# Design review: a minibinder against a bacterial antitoxin

The target is a bacterial antitoxin, or possibly one domain of it.

Target sequence: MTTTNVTELRKNLFNTIDSVIKFNETVQVVTKNGNAILLSEEDYNALLETVYLMSQPGLVSKIKEGEKEKTSEMSEFNPNEEW

Starting binder sequence: SRKKSRLSIYAAILRRILPVDSKPAEDALEAFEKAAKSSSDSFSLSSLIREFREKLSPGKARIGKAATDVIRMLLRIAAQ

In silico complex, binder last:
Amino acid sequence: MTTTNVTELRKNLFNTIDSVIKFNETVQVVTKNGNAILLSEEDYNALLETVYLMSQPGLVSKIKEGEKEKTSEMSEFNPNEEW
Amino acid sequence: SRKKSRLSIYAAILRRILPVDSKPAEDALEAFEKAAKSSSDSFSLSSLIREFREKLSPGKARIGKAATDVIRMLLRIAAQ
């Protein structure tokens, strides 16, 4: 994450925005009244989707179960199983 | 758009639950991740997840029951 101030941001506005969009760079803008964050629309939407998925009943707990499954507990994937 | 964001998060979830030593699972996930990077507006998320599921075909991948349930839940969510 890159840190800047309002004066430097104004001086480099186009290049800063371009870097945020092209490289998903996160920029912190420090001011005497508080800080702001510049992030790409892609990263912003990723945060929103994460929040949405965390609200889905049972999803997070099932992901945690899946992370702990051992190879010995796995079986051949059966496409004929009900989905 | 939220489509692109969903692809990156779904790829991250799939990578966490797939067996680390499965060539077919790794190949399916790499294809999913590549599609997520190269496409923004023309992909259906549900179609991409279905294609991923098909790459796990019998005899090619071994997968846990909870991981299968996660894929099923993601597909259902993506169809909304």
């Amino acid at each position: 994450m890159t840190t800047t101030n309002v004066t430097e941001l104004r001086k480099n506005l186009f290049n800063t925005i371009d870097s945020v969009i092209k490289f998903n760079e996160t920029v912190q803008v420090v001011t005497k009244n508080g800080n702001a964050i510049l992030l790409s629309e892609e990263d912003y939407n990723a945060l929103l989707e994460t929040v949405y998925l965390m609200s889905q009943p049972g999803l997070v707990s099932k992901i945690k179960e899946g992370e702990k499954e051992k190879t010995s507990e796995m079986s051949e994937f059966n496409p004929n199983e009900e989905w | 758009s939220r489509k692109k964001s969903r692809l990156s998060i779904y790829a991250a979830i799939l990578r966490r639950i797939l067996p680390v030593d499965s060539k077919p699972a790794e190949d399916a996930l790499e294809a999913f991740e590549k599609a997520a990077k190269s496409s923004s507006d023309s992909f259906s998320l549900s179609s991409l997840i279905r294609e991923f599921r098909e790459k796990l075909s019998p005899g090619k991948a071994r997968i846990g029951k909870a991981a299968t349930d996660v894929i099923r839940m993601l597909l259902r969510i993506a169809a909304q």

Every structure and every effect on binding described here is predicted by computation, and none has been measured.

## Mutant 1

Mutating I to V at position 17, in the binder's first helix, is expected to leave binding about the same. V17 rests against target I63 and G66 just as I17 does, so the extra methyl group of isoleucine appears dispensable. The starting design remains the parent.

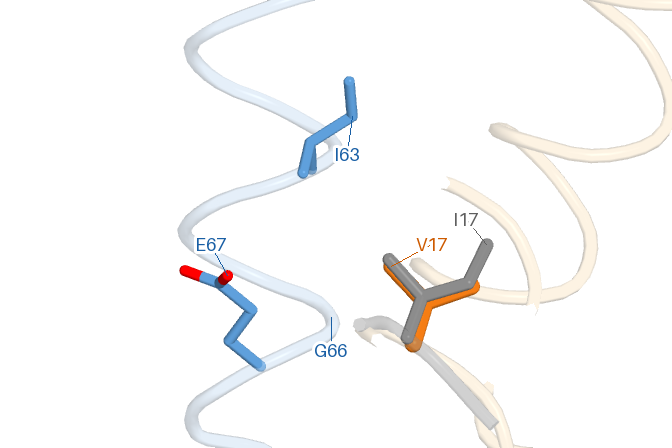
I to V at position 17 near target I63, G66 and E67, with the old side chain gray, the new one orange and target residues blue. Here and below, any dashes link polar atoms that lie close in one sampled model; the text follows the consensus of the predictions, so the two can differ.

## Mutant 2

With L to K at position 74, in helix 4, the design is expected to be a far weaker binder and is dropped. The parent's L74 makes a hydrophobic contact with target L59. The mutant cannot be placed reliably on the target, so its contacts are unknown, but burying a charge beside a leucine is probably costly.

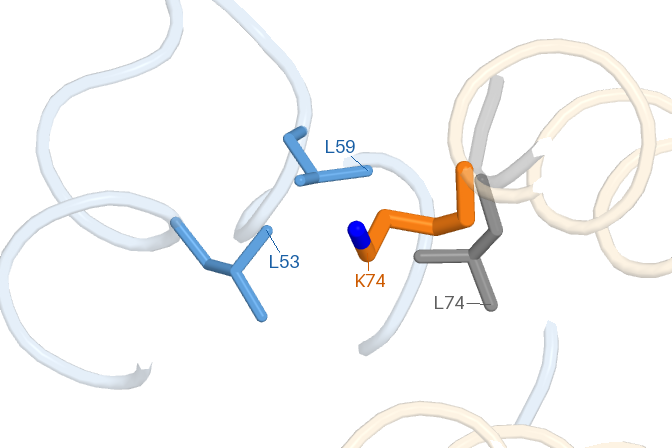
L to K at position 74, with target L53 and L59.

## Mutant 3

At the same site, L to V at position 74 is expected to give a comparable binder. The shorter valine only grazes target L59, and several neighboring contacts shift. Set beside the lysine result, this suggests that nonpolar character matters more here than full reach. The parent keeps L74.

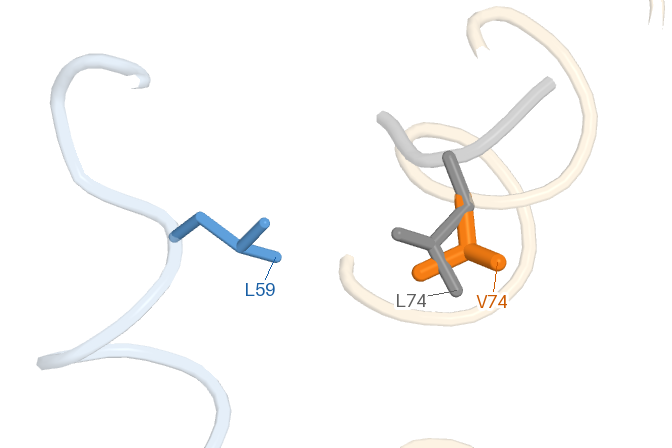
L to V at position 74, with target L59.

## Mutant 4

This mutant combines I to E at position 9, L to K at position 56 and A to M at position 66. It is expected to be a far weaker binder and is discarded.

In the parent, binder I9 lies against target A46 and E49, binder L56 against target F77, and binder A66 against target E65 and E69. No dependable complex emerges for the mutant. Charge repulsion at 9, lost hydrophobic contact at 56 and crowding at 66 are all plausible causes.

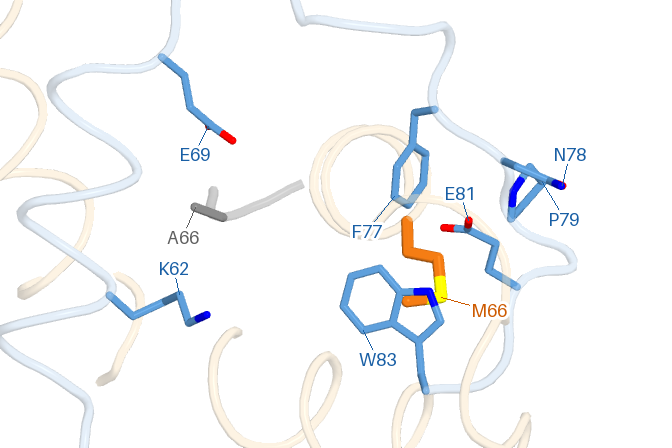
A to M at position 66, with the mutant overlaid on the parent's pose, near target K62, E69, F77, P79 and W83.

## Mutant 5

Alone, L to K at position 56 is expected to make a weaker binder. Leucine in helix 3 leans on the ring of target F77, whereas lysine finds no lasting partner. Binder F52 now meets that ring, apparently without compensating. The loss is smaller than in mutant 4, implying that at least one other mutation there adds harm. L56 stays.

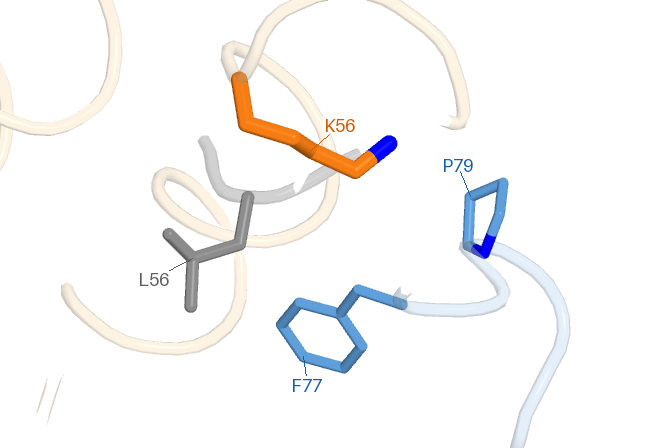
L to K at position 56, with the parent overlaid on the mutant's pose, near target F77 and P79.

## Mutant 6

Together, R to W at position 2, D to N at position 69 and L to Q at position 74 are expected to yield a weaker binder. Binder W2 settles against target N45 and E49, where arginine only brushed the former. However, binder N69 lacks the aspartate's salt bridge to target K62, and binder Q74 loses touch with target L59. Either loss might outweigh the gain, and none of these mutations is kept.

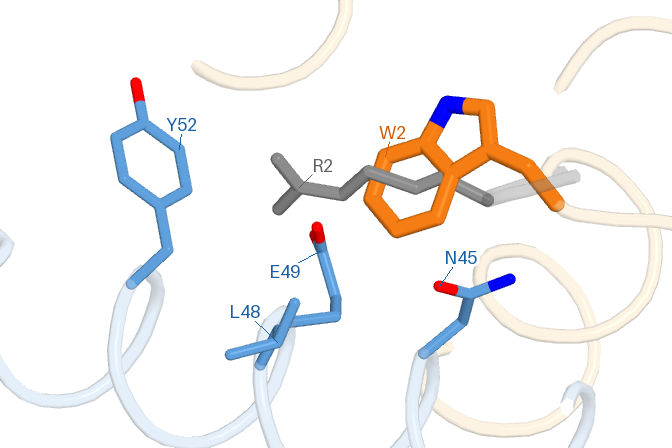
R to W at position 2, with target N45, L48, E49 and Y52.

## Mutant 7

The mutations are S to R at position 1, K to Y at position 4 and I to W at position 13, and the result is expected to be a weaker binder. Binder W13 retains target I63 and reaches target L53, but binder R1 has no stable partner and Y4 only skims target E42, D43 and A46. The hydrogen bond from binder Q80 to target Y52 also disappears. No single mutation can be blamed, and the parent stands.

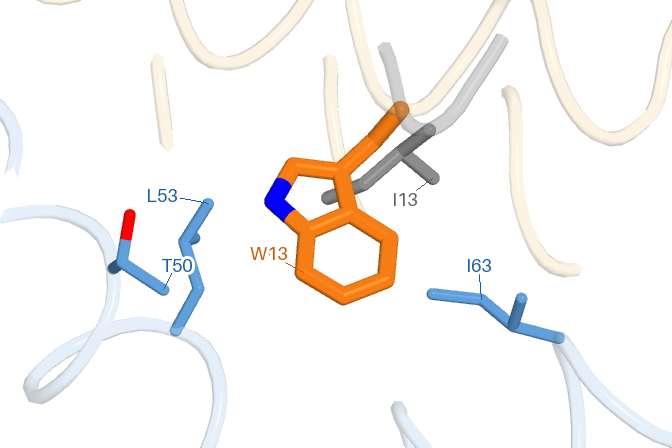
I to W at position 13, with target T50, L53 and I63.

## Mutant 8

With P to K at position 58, in helix 3, the design is expected to be a stronger binder and becomes the parent.

Proline touches target P79, while lysine makes no persistent contact. Instead, binder S57 meets target P79, binder R53 hydrogen-bonds to that residue's backbone, and binder T68 reaches target F77, although binder R53 and I71 leave target W83. The benefit seems indirect: removing proline may let the helix end settle differently against the target's C-terminal tail.

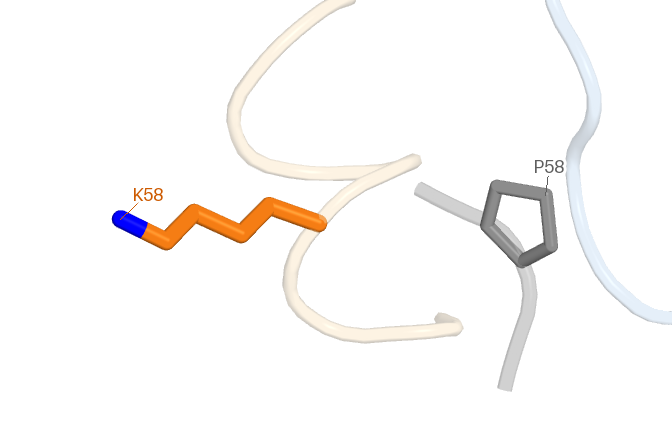
P to K at position 58, with the parent overlaid on the mutant's pose and no target residue near enough to draw.

## Mutant 9

A to K at position 61, in the loop before helix 4, is expected to produce a far weaker binder. Both residues form the same main-chain hydrogen bond with target F77, so the local contacts do not explain the drop. Farther away, binder R2 loses target N45 and binder S5 loses its bond to the backbone of target E42. The mutation is not kept.

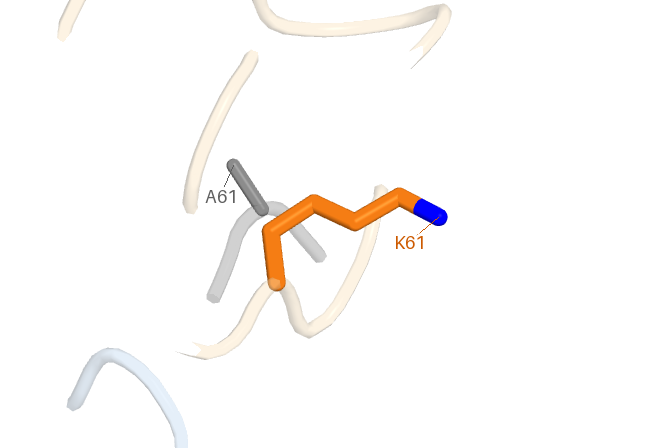
A to K at position 61, with no target residue near enough to draw.

## Mutant 10

Combining S to V at position 1, A to V at position 61 and I to A at position 77 is expected to leave binding essentially unchanged. Binder V1 has no regular partner, and V61 preserves the backbone bond to target F77. Binder A77 gives up target L53 but still meets target Y52 and Q56, adding a hydrogen bond from its backbone to the tyrosine. These effects may be small or may cancel. The parent is retained.

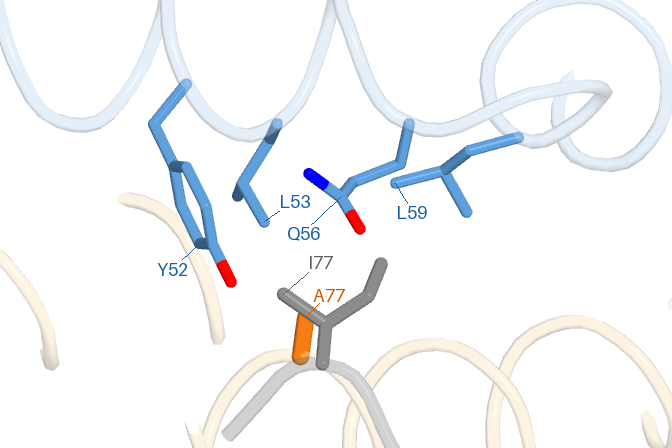
I to A at position 77, with target Y52, L53, Q56 and L59.

## Mutant 11

T to H at position 68, in helix 4, is expected to give a binder of similar strength and is not adopted. Histidine keeps the contact with target F77 and adds a hydrogen bond to the backbone of target N78, while binder R72 leaves target W83. The exchange may simply be an even one.

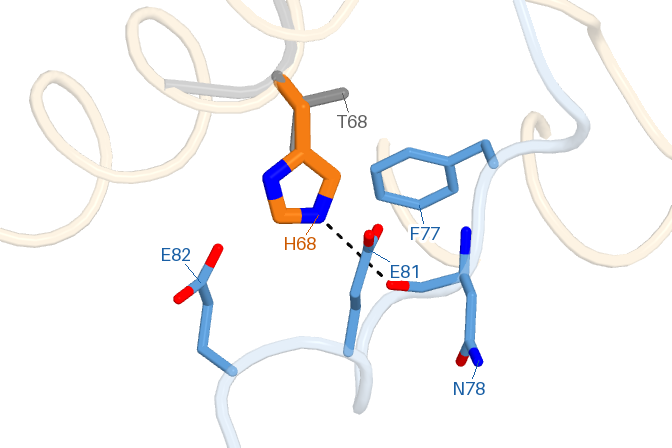
T to H at position 68, with target F77, N78, E81 and E82.

## Mutant 12

The mutant carrying S to R at position 8, in helix 1, is expected to be a stronger binder. Serine makes no consistent contact, whereas the long, positive arginine forms salt bridges with target E42 and D43. Matching this acidic patch probably explains the gain, even though binder Y10 lets go of target E49. R8 joins K58 in the new parent.

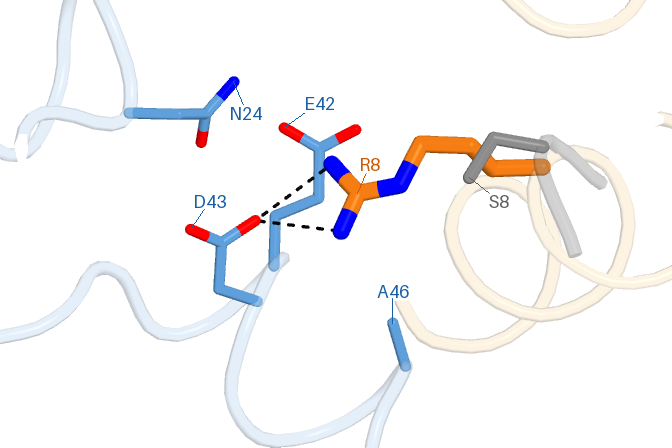
S to R at position 8, with target N24, E42, D43 and A46.

## Mutant 13

This mutant carries I to V at position 9, R to M at position 53 and A to L at position 61. It is expected to be a stronger binder, and all three mutations pass into the parent.

Binder V9 still meets target A46 and E49. Binder M53 offers a nonpolar side chain to target F77 and P79, giving up the arginine's hydrogen bond, and binder L61 maintains the backbone pairing with target F77. Binder R72 gains a bond to the backbone of target N78. A better fit along the tail is plausible, but the credit cannot be divided.

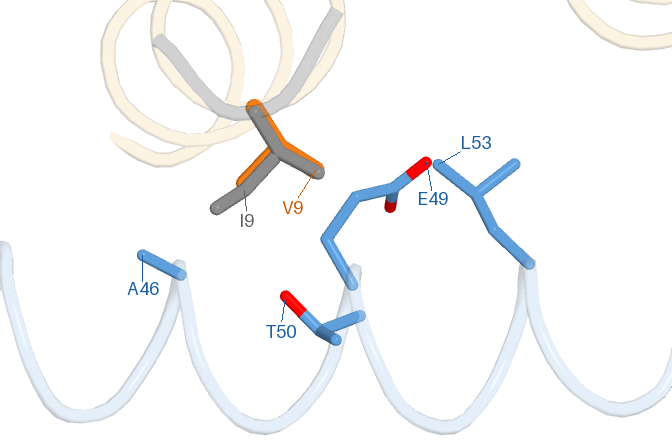
I to V at position 9, with target A46, E49, T50 and L53.

## Mutant 14

With R to P at position 8, K to Y at position 65 and I to G at position 77, the design is expected to be a far weaker binder and is set aside. Binder P8 forfeits the salt bridges to target E42 and D43, and binder G77 retains only a faint contact with target Y52. Binder Y65 keeps its backbone bond to target E69. Proline and glycine also tend to destabilize helices, which may compound the losses.

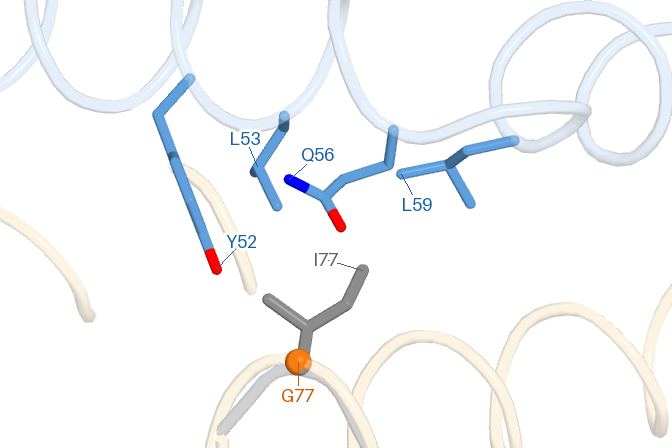
I to G at position 77, with target Y52, L53, Q56 and L59.

## Mutant 15

Y to F at position 10, in helix 1, is expected to make a weaker binder, so Y10 stays. Either ring contacts target L53, though binder S5 slips off target A46 in the mutant. The tyrosine hydrogen-bonds to target E49 in some other designs but not in this parent, so the contacts do not clearly explain why its hydroxyl matters.

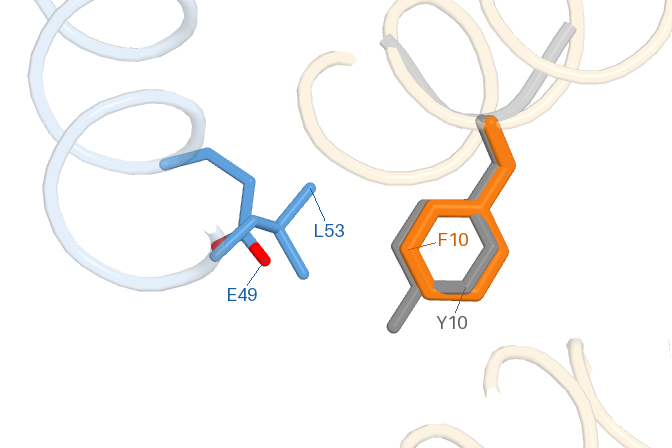
Y to F at position 10, with target E49 and L53.

## Mutant 16

Changing R to Q at position 8 is expected to give a weaker binder. Glutamine still touches target E42 and hydrogen-bonds to it, but being neutral it cannot form the salt bridges to target E42 and D43. This supports the inference that positive charge is what helps here. The parent keeps R8.

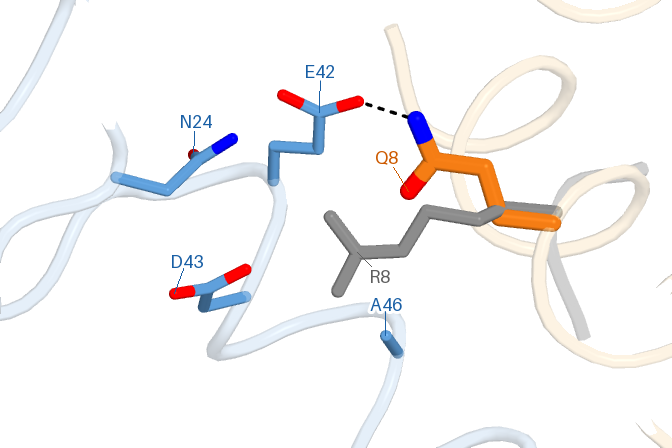
R to Q at position 8, with target N24, E42, D43 and A46.

## Mutant 17

With K to R at position 65, at the start of helix 4, the binder is expected to be about as strong as the parent, which stays in place. Both residues bond to target E69 through their backbone, so a conservative side-chain swap probably has little to alter.

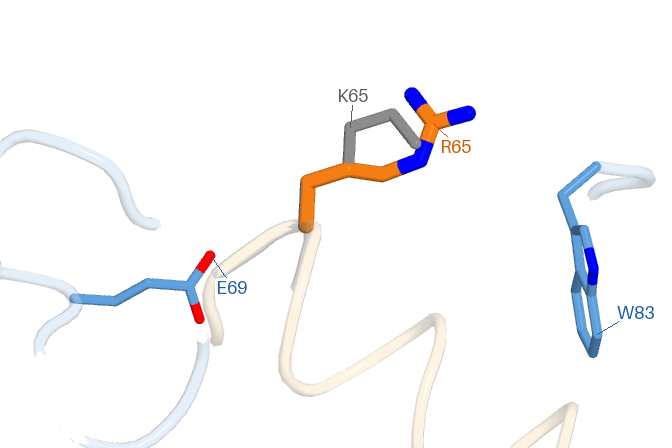
K to R at position 65, with target E69 and W83.

## Mutant 18

This mutant brings together G to Y at position 64, A to N at position 66 and R to W at position 72. It is expected to be a far weaker binder and is not carried forward.

Binder Y64 engages target E69, K70, T71 and M74, where glycine made only glancing contact, and binder N66 adds hydrogen bonds to target K62 and E69. Yet the backbones of binder K65 and A67 release target E69, and binder W72 loses the arginine's salt bridge to target E81 and bond to target N78. The larger residues may disturb how target E69 caps helix 4, though their effects cannot be separated.

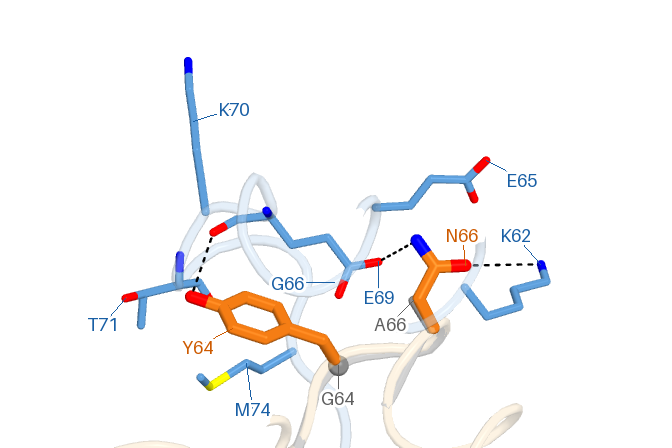
A to N at position 66 and G to Y at position 64, with target K62, E65, E69, K70, T71 and M74.

## Mutant 19

L to R at position 61 is expected to produce a weaker binder, and L61 is retained. The backbone bond to target F77 survives, leaving the contacts without an explanation. Since lysine also fares poorly here, while alanine, valine and leucine appear tolerated, positive charge may be unwelcome at this position.

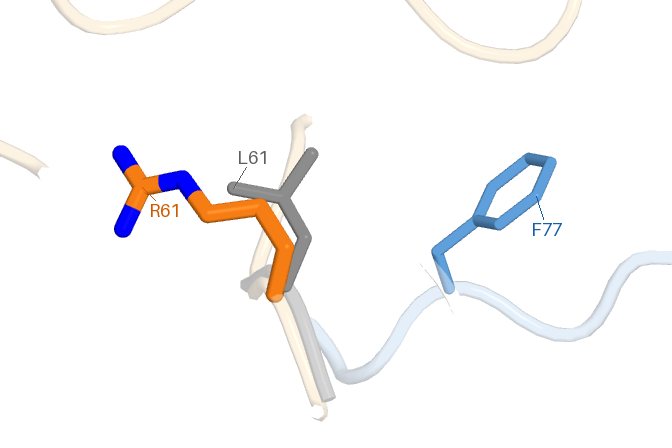
L to R at position 61, with target F77.

## The final design

The best design is mutant 13, which is expected to be a far stronger binder than the starting design. It carries S to R at position 8, I to V at position 9, R to M at position 53, P to K at position 58 and A to L at position 61.

Final binder sequence: SRKKSRLRVYAAILRRILPVDSKPAEDALEAFEKAAKSSSDSFSLSSLIREFMEKLSKGKLRIGKAATDVIRMLLRIAAQ

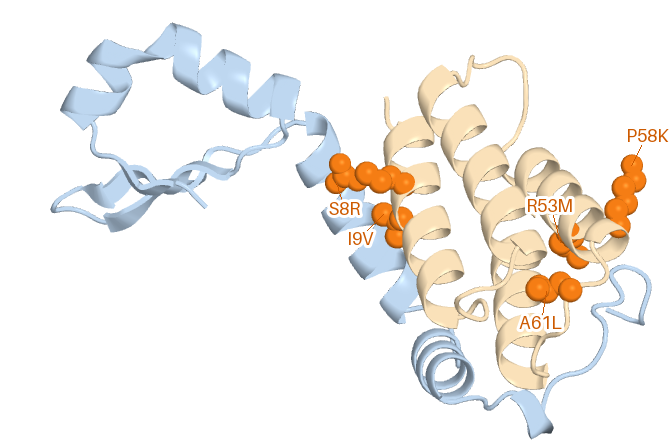
The whole final complex, with the target pale blue, the binder pale orange and side chains that differ from the start as orange spheres.

## What this target wants from a binder

Along the target's helices, the predictions favor a hydrophobic binder face edged with complementary charges. Binder V9, Y10, I13, I17, V70, M73, L74 and I77 cover the surface around target A46, Y52, L53, L59 and I63. Valine suffices at 17 or 74, while position 10 prefers tyrosine to phenylalanine. Arginine at 8, facing target E42 and D43, is the best-supported charge. Binder R6, R16, D69 and R72 pair with target E49, E67, K62 and E81 respectively, though none is tested alone.

Along the target's tail, the predictions favor backbone pairing from binder positions 61 and 63 to target F77 and S75, with leucine at binder position 56 against the phenylalanine ring. Methionine at 53 and leucine at 61 are favored as part of a combination, and lysine is preferred to proline at 58. The backbone of binder residues 65 to 67 should stay accessible to target E69, which probably calls for small residues at 64 and 66.

The predictions argue against lysine at binder positions 56 and 74, positive charge at 61 and losing the charge at 8. Less certainly, because the evidence comes from combined mutations, they also disfavor glutamine at 74, helix breakers at 8 and 77, and added bulk at the start of helix 4, even when it creates new contacts.